# Editing a minibinder against a PemK/MazF family toxin

Our target is a bacterial type II toxin-antitoxin system toxin of the PemK/MazF family: MYAFGSIILTRFPFTDLSSDKRRPALVISRDNDRRLDLIVAFITSVPRSGPDMVPLDVLVGTGLKVPSVVRFDKLATISPTVIAGQLGSAPIDWLNAQSETFYGVFGFSLCESGC

Our starting design is a 64-residue minibinder: PKKLKDMSKKEFQKALNKAAKIVKEYNPKIIFYAHVIALLFLLEAKQDGATVEELEERLKEYLQ

Folding the sequences together gives this model.
């Protein structure tokens, strides 16, 4: 079971069946896994910026070896069977900074008076 | 009771904010969790033709 905020490695590529093996992803689905599938946002070490992308350069506890980018525009539903393992977790204070970006992917904002 | 699919953008945003508050009561440590869960449940409930009250019931059942 992979809790919300876990950083995992998955064999599930979203583009092809190449042998590039494994990609990191951030779990954003619920903790109580009564369903088999997870919802994740993919992570890349390729330098990228944009309104739907957030640096994850706080590396302690994440298991990531280099500063990376979480792509909230790259969401997927994946089976736990394609997860190779857990690298770690995103820090809570980093997670709590991502709400505006996530809402923006879907055209929403946080409340009008900064929550 | 008004269905989510019939709401104006302002009304929909208010429903989202209320849903997030409900989730925060159950999991106050991770605010981002509340926002993600509230938005995903809201979008699903809208697609299903649900009311705000039905959305809130789904959230409370999910969170227990």
């Amino acid at each position: 079971m992979y809790a919300f905020g876990s950083i995992i490695l998955t064999r599930f590529p979203f583009t092809d069946l190449s042998s590039d093996k494994r990609r990191p992803a951030l779990v954003i689905s619920r903790d109580n896994d009564r369903r088999l599938d997870l919802i994740v946002a993919f992570i890349t070490s390729v330098p990228r910026s944009g309104p739907d992308m957030v640096p994850l350069d706080v590396l302690v506890g994440t298991g990531l070896k280099v500063p990376s980018v979480v792509r909230f525009d790259k969401l997927a539903t994946i089976s736990p069977t394609v997860i190779a393992g857990q690298l770690g977790s995103a820090p809570i204070d980093w997670l709590n900074a991502q709400s505006e970006t996530f809402y923006g992917v879907f055209g929403f904002s946080l409340c009008e008076s900064g929550c | 009771p008004k269905k989510l699919k019939d709401m104006s953008k302002k009304e929909f945003q208010k429903a989202l904010n209320k849903a997030a508050k409900i989730v925060k009561e159950y999991n106050p440590k991770i605010i981002f969790y509340a926002h993600v869960i509230a938005l995903l449940f809201l979008l699903e409930a809208k697609q299903d033709g649900a009311t705000v009250e039905e959305l809130e019931e789904r959230l409370k059942e999910y969170l227990q």

The site combines a helical stretch of the target, including L95, N96, S99, F102 and Y103, with loop residues such as F4, R30 and F108. The binder lays its second helix across this largely aromatic surface. Its first helix reaches the target's Y103, F108 and S109, and its third meets the target's R30.

Every structure and outcome we discuss is a computer prediction, with no laboratory measurement behind it.

## Step 1: Q to L at position 13, L to F at position 16, A to P at position 20

In terms of predicted binding, these edits are a large step backward from the current lead, our starting design. The variant has no reliable placement. Leucine cannot make the side-chain hydrogen bond that binder Q13 offers the target's S109 backbone, phenylalanine may crowd the target's Y103 and F108, and proline tends to break helices. Any could be responsible.

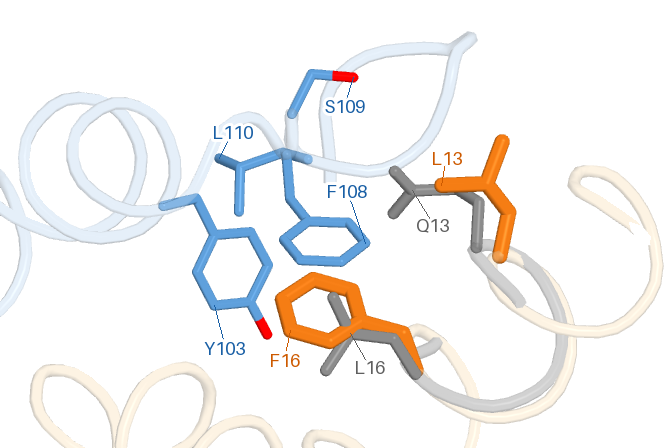
L to F at position 16 and Q to L at position 13, overlaid on the lead's pose near target Y103, F108 and S109, with old side chains gray, new ones orange and target residues blue. These views use one predicted model apiece and draw its polar contacts as dashes; the text goes by what most predictions agree on, which may be fewer bonds.

## Step 2: H to Y at position 35, V to W at position 36, A to Y at position 38

The modelled interaction loses much of its strength, and no dependable complex emerges. In the lead, binder H35 hydrogen-bonds to target S99, while binder V36 sits against target F4 and F102. This closely fitted helix probably lacks room for so much extra bulk.

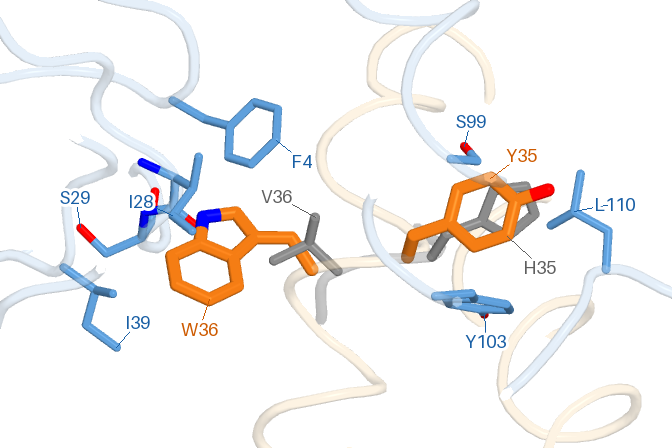
H to Y at position 35 and V to W at position 36, overlaid on the lead's pose near target F4, S99 and Y103.

## Step 3: F to Y at position 32, H to N at position 35, L to I at position 39

Predicted affinity turns out far lower, again without a trustworthy pose. Binder F32 normally nestles among target F4, F72, L95 and F102, where an added hydroxyl could be costly to bury. But the edits also disturb binder H35 and L39, both resting on target Y103, so we cannot single out a cause.

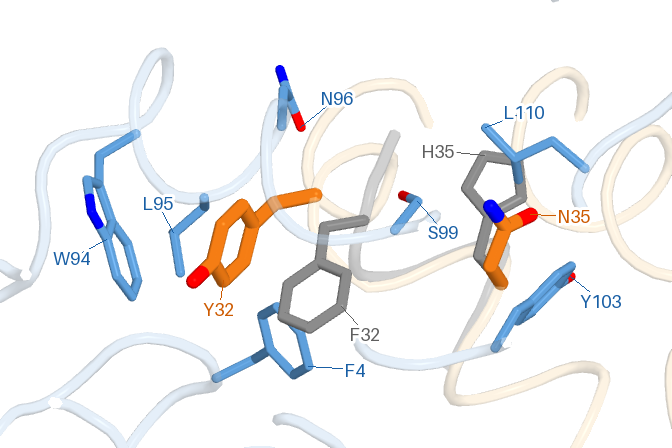
F to Y at position 32 and H to N at position 35, overlaid on the lead's pose near target F4, L95, S99 and Y103.

## Step 4: Q to N at position 13, N to R at position 17, V to A at position 36

The computed verdict is a heavy loss, with the binder's placement unresolved. Binder N17 only grazes target C111, whereas V36 fills space beside target F4 and F102. Alanine may leave a cavity there, though that edit is not tested alone.

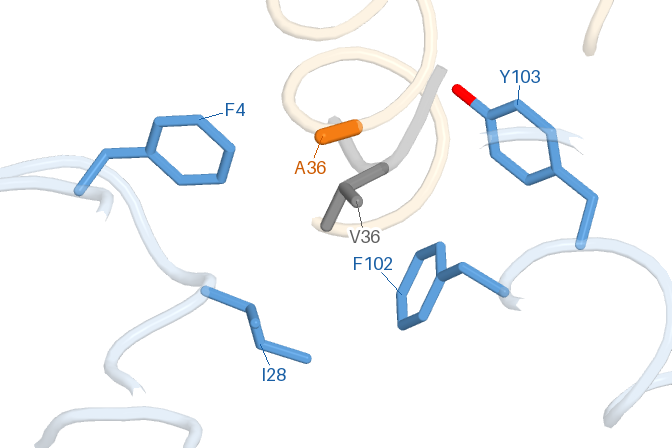
V to A at position 36, with target F4, I28, F102 and Y103.

## Step 5: L to I at position 16, N to V at position 17, L to V at position 40

These edits reduce predicted binding. Binder I16 still meets target Y103 and F108, V17 brushes target L110 instead of C111, and V40 gives up a faint contact with target I39. Such small changes explain little; the new beta-branched side chains may simply suit helices less well.

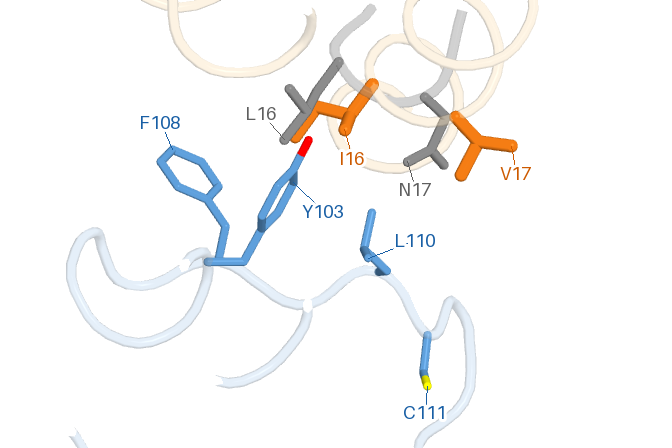
L to I at position 16 and N to V at position 17, with target Y103, F108, L110 and C111.

## Step 6: L to A at position 16, A to M at position 20, I to S at position 31

This complex is expected to form far less readily, and its geometry is uncertain. Alanine probably cannot cover target Y103 and F108 as binder L16 does. Meanwhile, methionine adds bulk near target Y103, and serine removes carbon that lay against target N96.

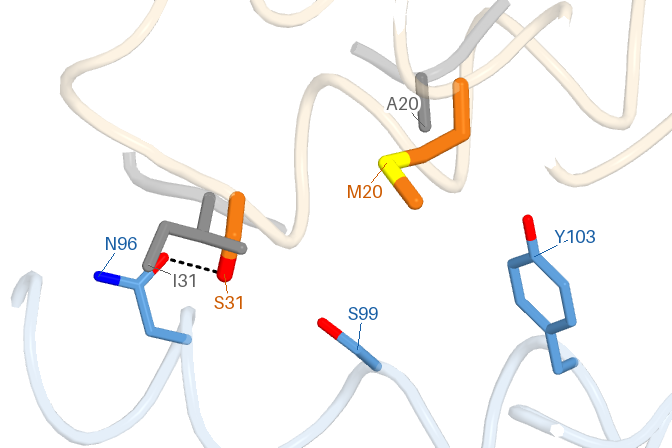
I to S at position 31 and A to M at position 20, with target N96, S99 and Y103.

## Step 7: I to Q at position 31, L to V at position 39

For predicted binding, this pair is neither a gain nor a loss, so the starting design remains our lead. Binder Q31 stops packing against target N96 but keeps the backbone hydrogen bond, which needs no particular side chain. Binder V39 no longer reaches target F108, yet retains F102, Y103 and F106. Some trimming seems tolerable.

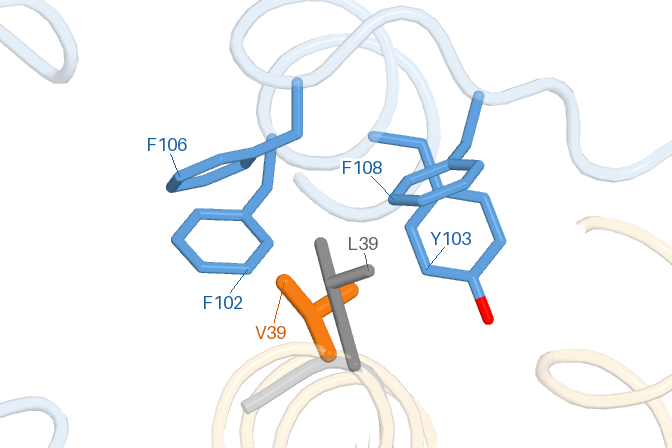
L to V at position 39, with target F102, Y103, F106 and F108.

## Step 8: I to N at position 30, I to V at position 31, I to M at position 37

The modelled interaction gains strength, and all three edits enter the current lead. Binder position 30 switches from target F4 to I92, while V31 keeps just the backbone bond to target N96. Where binder I37 only skimmed target R30, M37 lies against F4, S29 and R30. Methionine's longer, flexible chain plausibly helps, but the credit is shared.

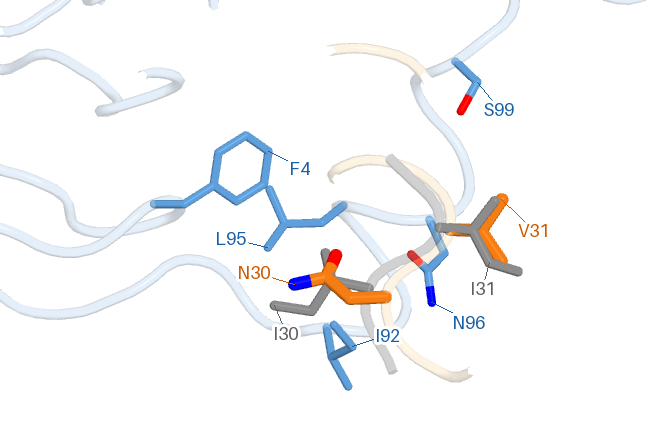
I to N at position 30 and I to V at position 31, with target F4, I92 and N96.

## Step 9: K to Q at position 10, F to Y at position 32, L to M at position 39

Computed affinity falls sharply. Yet binder Y32 and M39 keep their predecessors' partners, and Q10 loses only a glancing touch on target E112. Binder L40 and Y62 even add packing, on target I39 and N32 respectively. The contacts don't explain the result, although a buried hydroxyl is again a suspect.

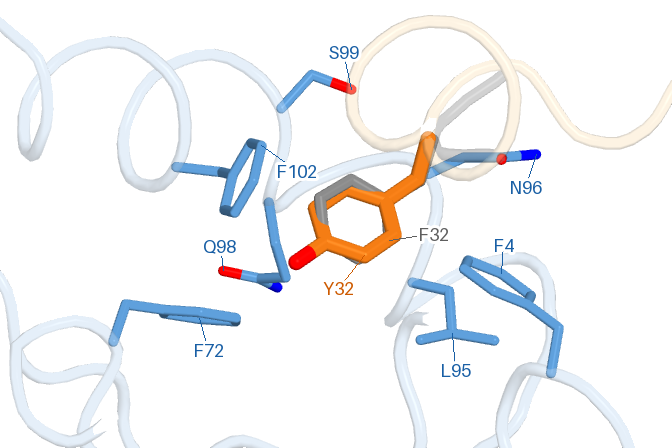
F to Y at position 32, with target F4, F72, L95, N96 and F102.

## Step 10: K to E at position 29, V to I at position 31, M to I at position 37

The predicted verdict is a loss. Binder E29 keeps its backbone bond to target N96, and I31 regains packing there, but I37 lets go of target F4, S29 and R30. That fits a useful role for methionine, though the charge reversal could also matter.

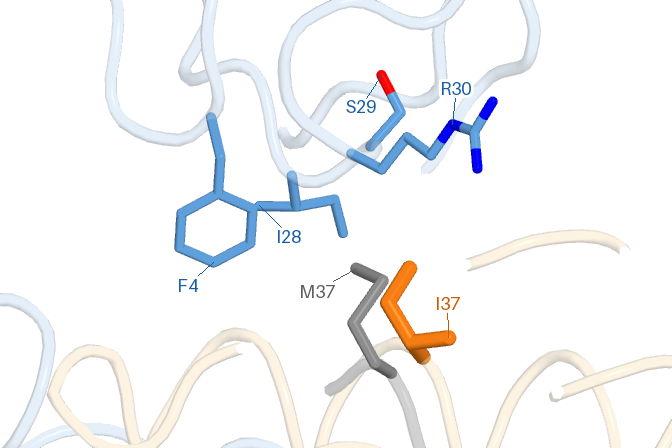
M to I at position 37, with target F4, S29 and R30.

## Step 11: V to A at position 31, F to Y at position 32

This pair greatly reduces predicted binding and leaves no credible docked arrangement. Alanine could in principle keep the backbone bond to target N96. Tyrosine at binder position 32, however, has now appeared in three large losses, always with other edits. We can infer that its greasy pocket prefers phenylalanine.

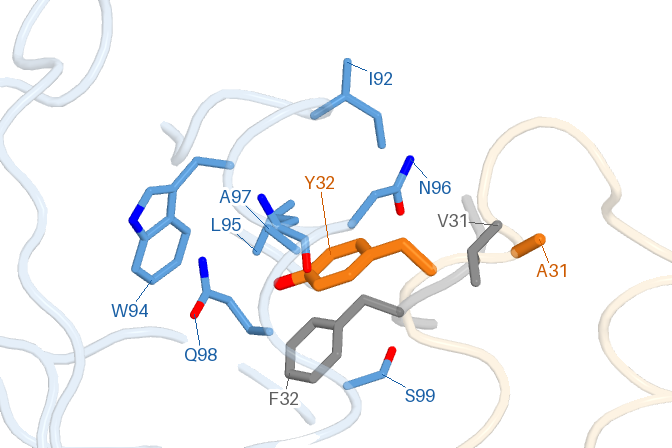
F to Y at position 32 and V to A at position 31, overlaid on the lead's pose near target L95, N96 and S99.

## Step 12: Q to N at position 13, L to F at position 40

The complex is expected to form about as readily, and we keep the current lead. Binder N13 preserves the contacts with target F108 and S109, making it a less likely culprit in step 4. Binder F40 turns light touches into packing on target I28, I39 and F102, while binder Y62 loses a backbone hydrogen bond to target R30. These effects may cancel.

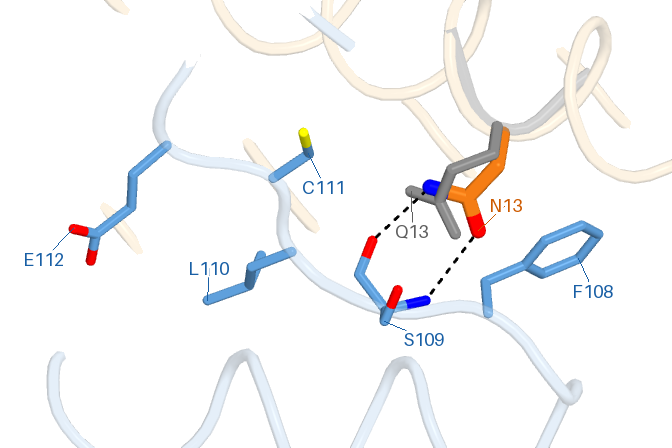
Q to N at position 13, with target F108, S109 and L110.

## Step 13: P to S at position 1, F to L at position 12

In predicted binding, this is an improvement, and both edits carry forward. Binder position 1 has no lasting target contact either way, and L12 rests on target F108 just as phenylalanine did. Leucine may fit more comfortably, but the contacts leave the gain unexplained.

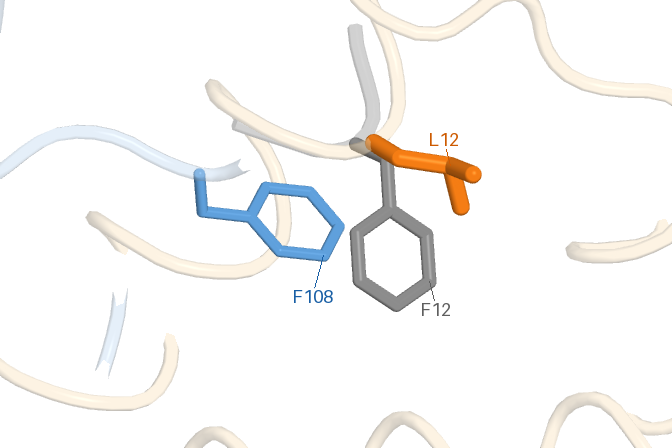
F to L at position 12, with target F108.

## Step 14: L to M at position 16, N to W at position 17, Y to M at position 33

The modelled interaction is much weaker than the current lead's. Both methionines keep the old partners, binder W17 gains target L110 and E112, and binder Q13 bonds to the target's C111 backbone. However, binder K9 loses target F108 and binder M37 loses target S29. Perhaps the binder shifts, or flexible methionines fit less snugly.

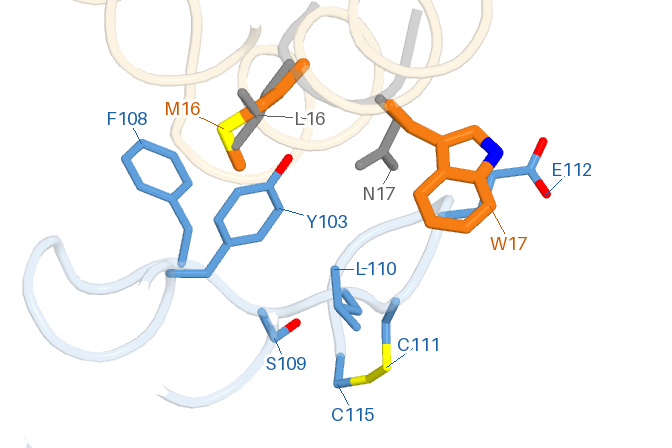
N to W at position 17 and L to M at position 16, with target Y103, F108, L110 and E112.

## Step 15: L to F at position 12, N to I at position 30, M to I at position 37

Predicted affinity comes out far lower with these starting residues restored. Binder I30 returns from target I92 to F4, and I37 exchanges packing on target F4 and S29 for a slight touch on R30. Binder F12 still meets target F108, but binder K9 loses target G107 and F108. The reverted residues evidently matter as a group.

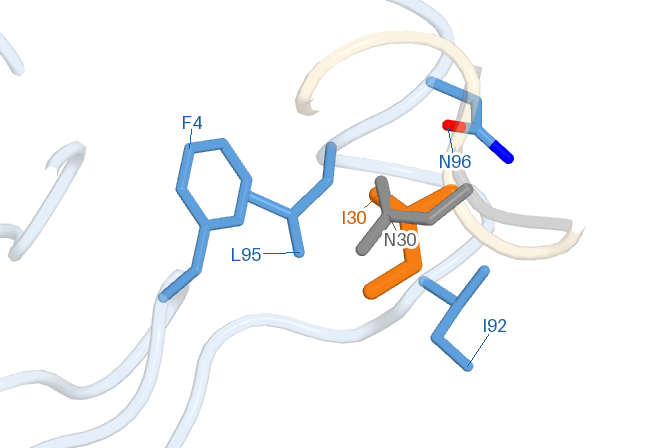
N to I at position 30, with target F4, I92, L95 and N96.

## Step 16: M to D at position 37, F to Y at position 41

These edits leave predicted binding essentially unaltered, and the lead stands. Binder D37 gives up target F4 and S29, but Y41 packs against and hydrogen-bonds to target R30, which the phenylalanine did not steadily reach. A polar contact with this arginine may compensate for the lost methionine.

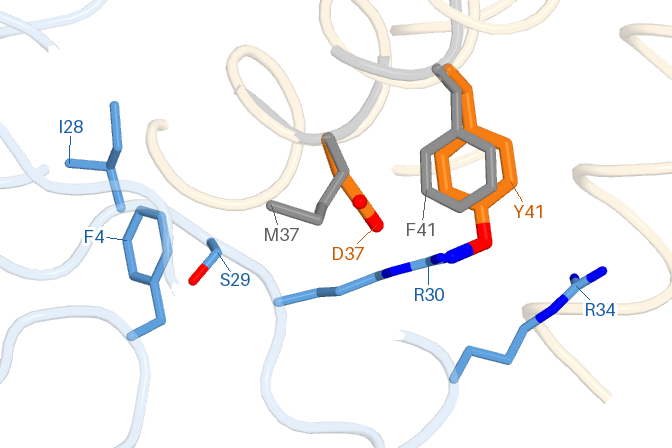
M to D at position 37 and F to Y at position 41, with target F4, S29 and R30.

## Step 17: L to F at position 40, F to I at position 41, Y to N at position 62

The complex is predicted to form more readily, and this variant becomes the lead. Binder F40 fills out against target I28, I39 and F102, I41 stays off the target, and N62 replaces packing on target R30 with a hydrogen bond. Elsewhere, binder Q13 and N17 gain packing on target S109 and C111, while binder V36 loses target I28. Since F40 brought no net gain in step 12, its benefit may depend on the accompanying residues.

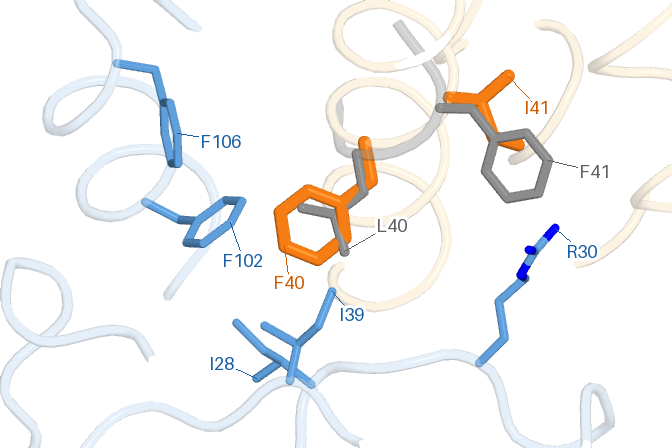
L to F at position 40 and F to I at position 41, with target I28, R30, I39 and F102.

## What this target wants

The best design overall combines steps 8, 13 and 17, and is predicted, with a confidently modelled interface, to bind far better than the start: SKKLKDMSKKELQKALNKAAKIVKEYNPKNVFYAHVMALFILLEAKQDGATVEELEERLKENLQ

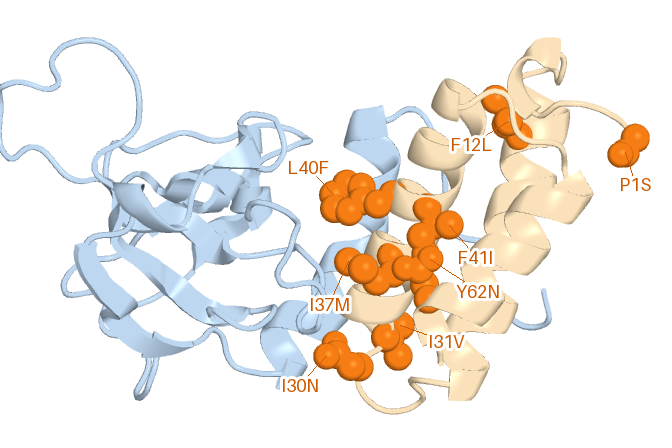
The whole final complex, with the target pale blue, the binder pale orange and side chains that differ from the start as orange spheres.

The predictions favor a closely fitted, mostly hydrophobic second helix. Binder F32 occupies the pocket lined by target F4, F72, L95 and F102. Binder Y33, V36 and M37 surround target F4, while binder L39, F40 and L43 continue the nonpolar face over target F102, F106 and I39. On the binder's first helix, leucines at 12 and 16 suit target F108.

Around this core, the favored designs keep polar anchors: the binder's backbone at 29, 31 and 32 to target N96, binder H35 to target S99, and an amide at binder position 13 to target S109. Near target R30, hydrogen-bonding side chains such as binder N62 look welcome, and binder N30 sits beside target I92.

The predictions disfavor variants with tyrosine at binder position 32, drastic size changes at 16 or 36, replacement of H35, a return to isoleucine at 37, or proline within the first helix. Each of these comes from grouped edits, so treat them as cautions, and remember that extra contacts need not mean stronger predicted binding.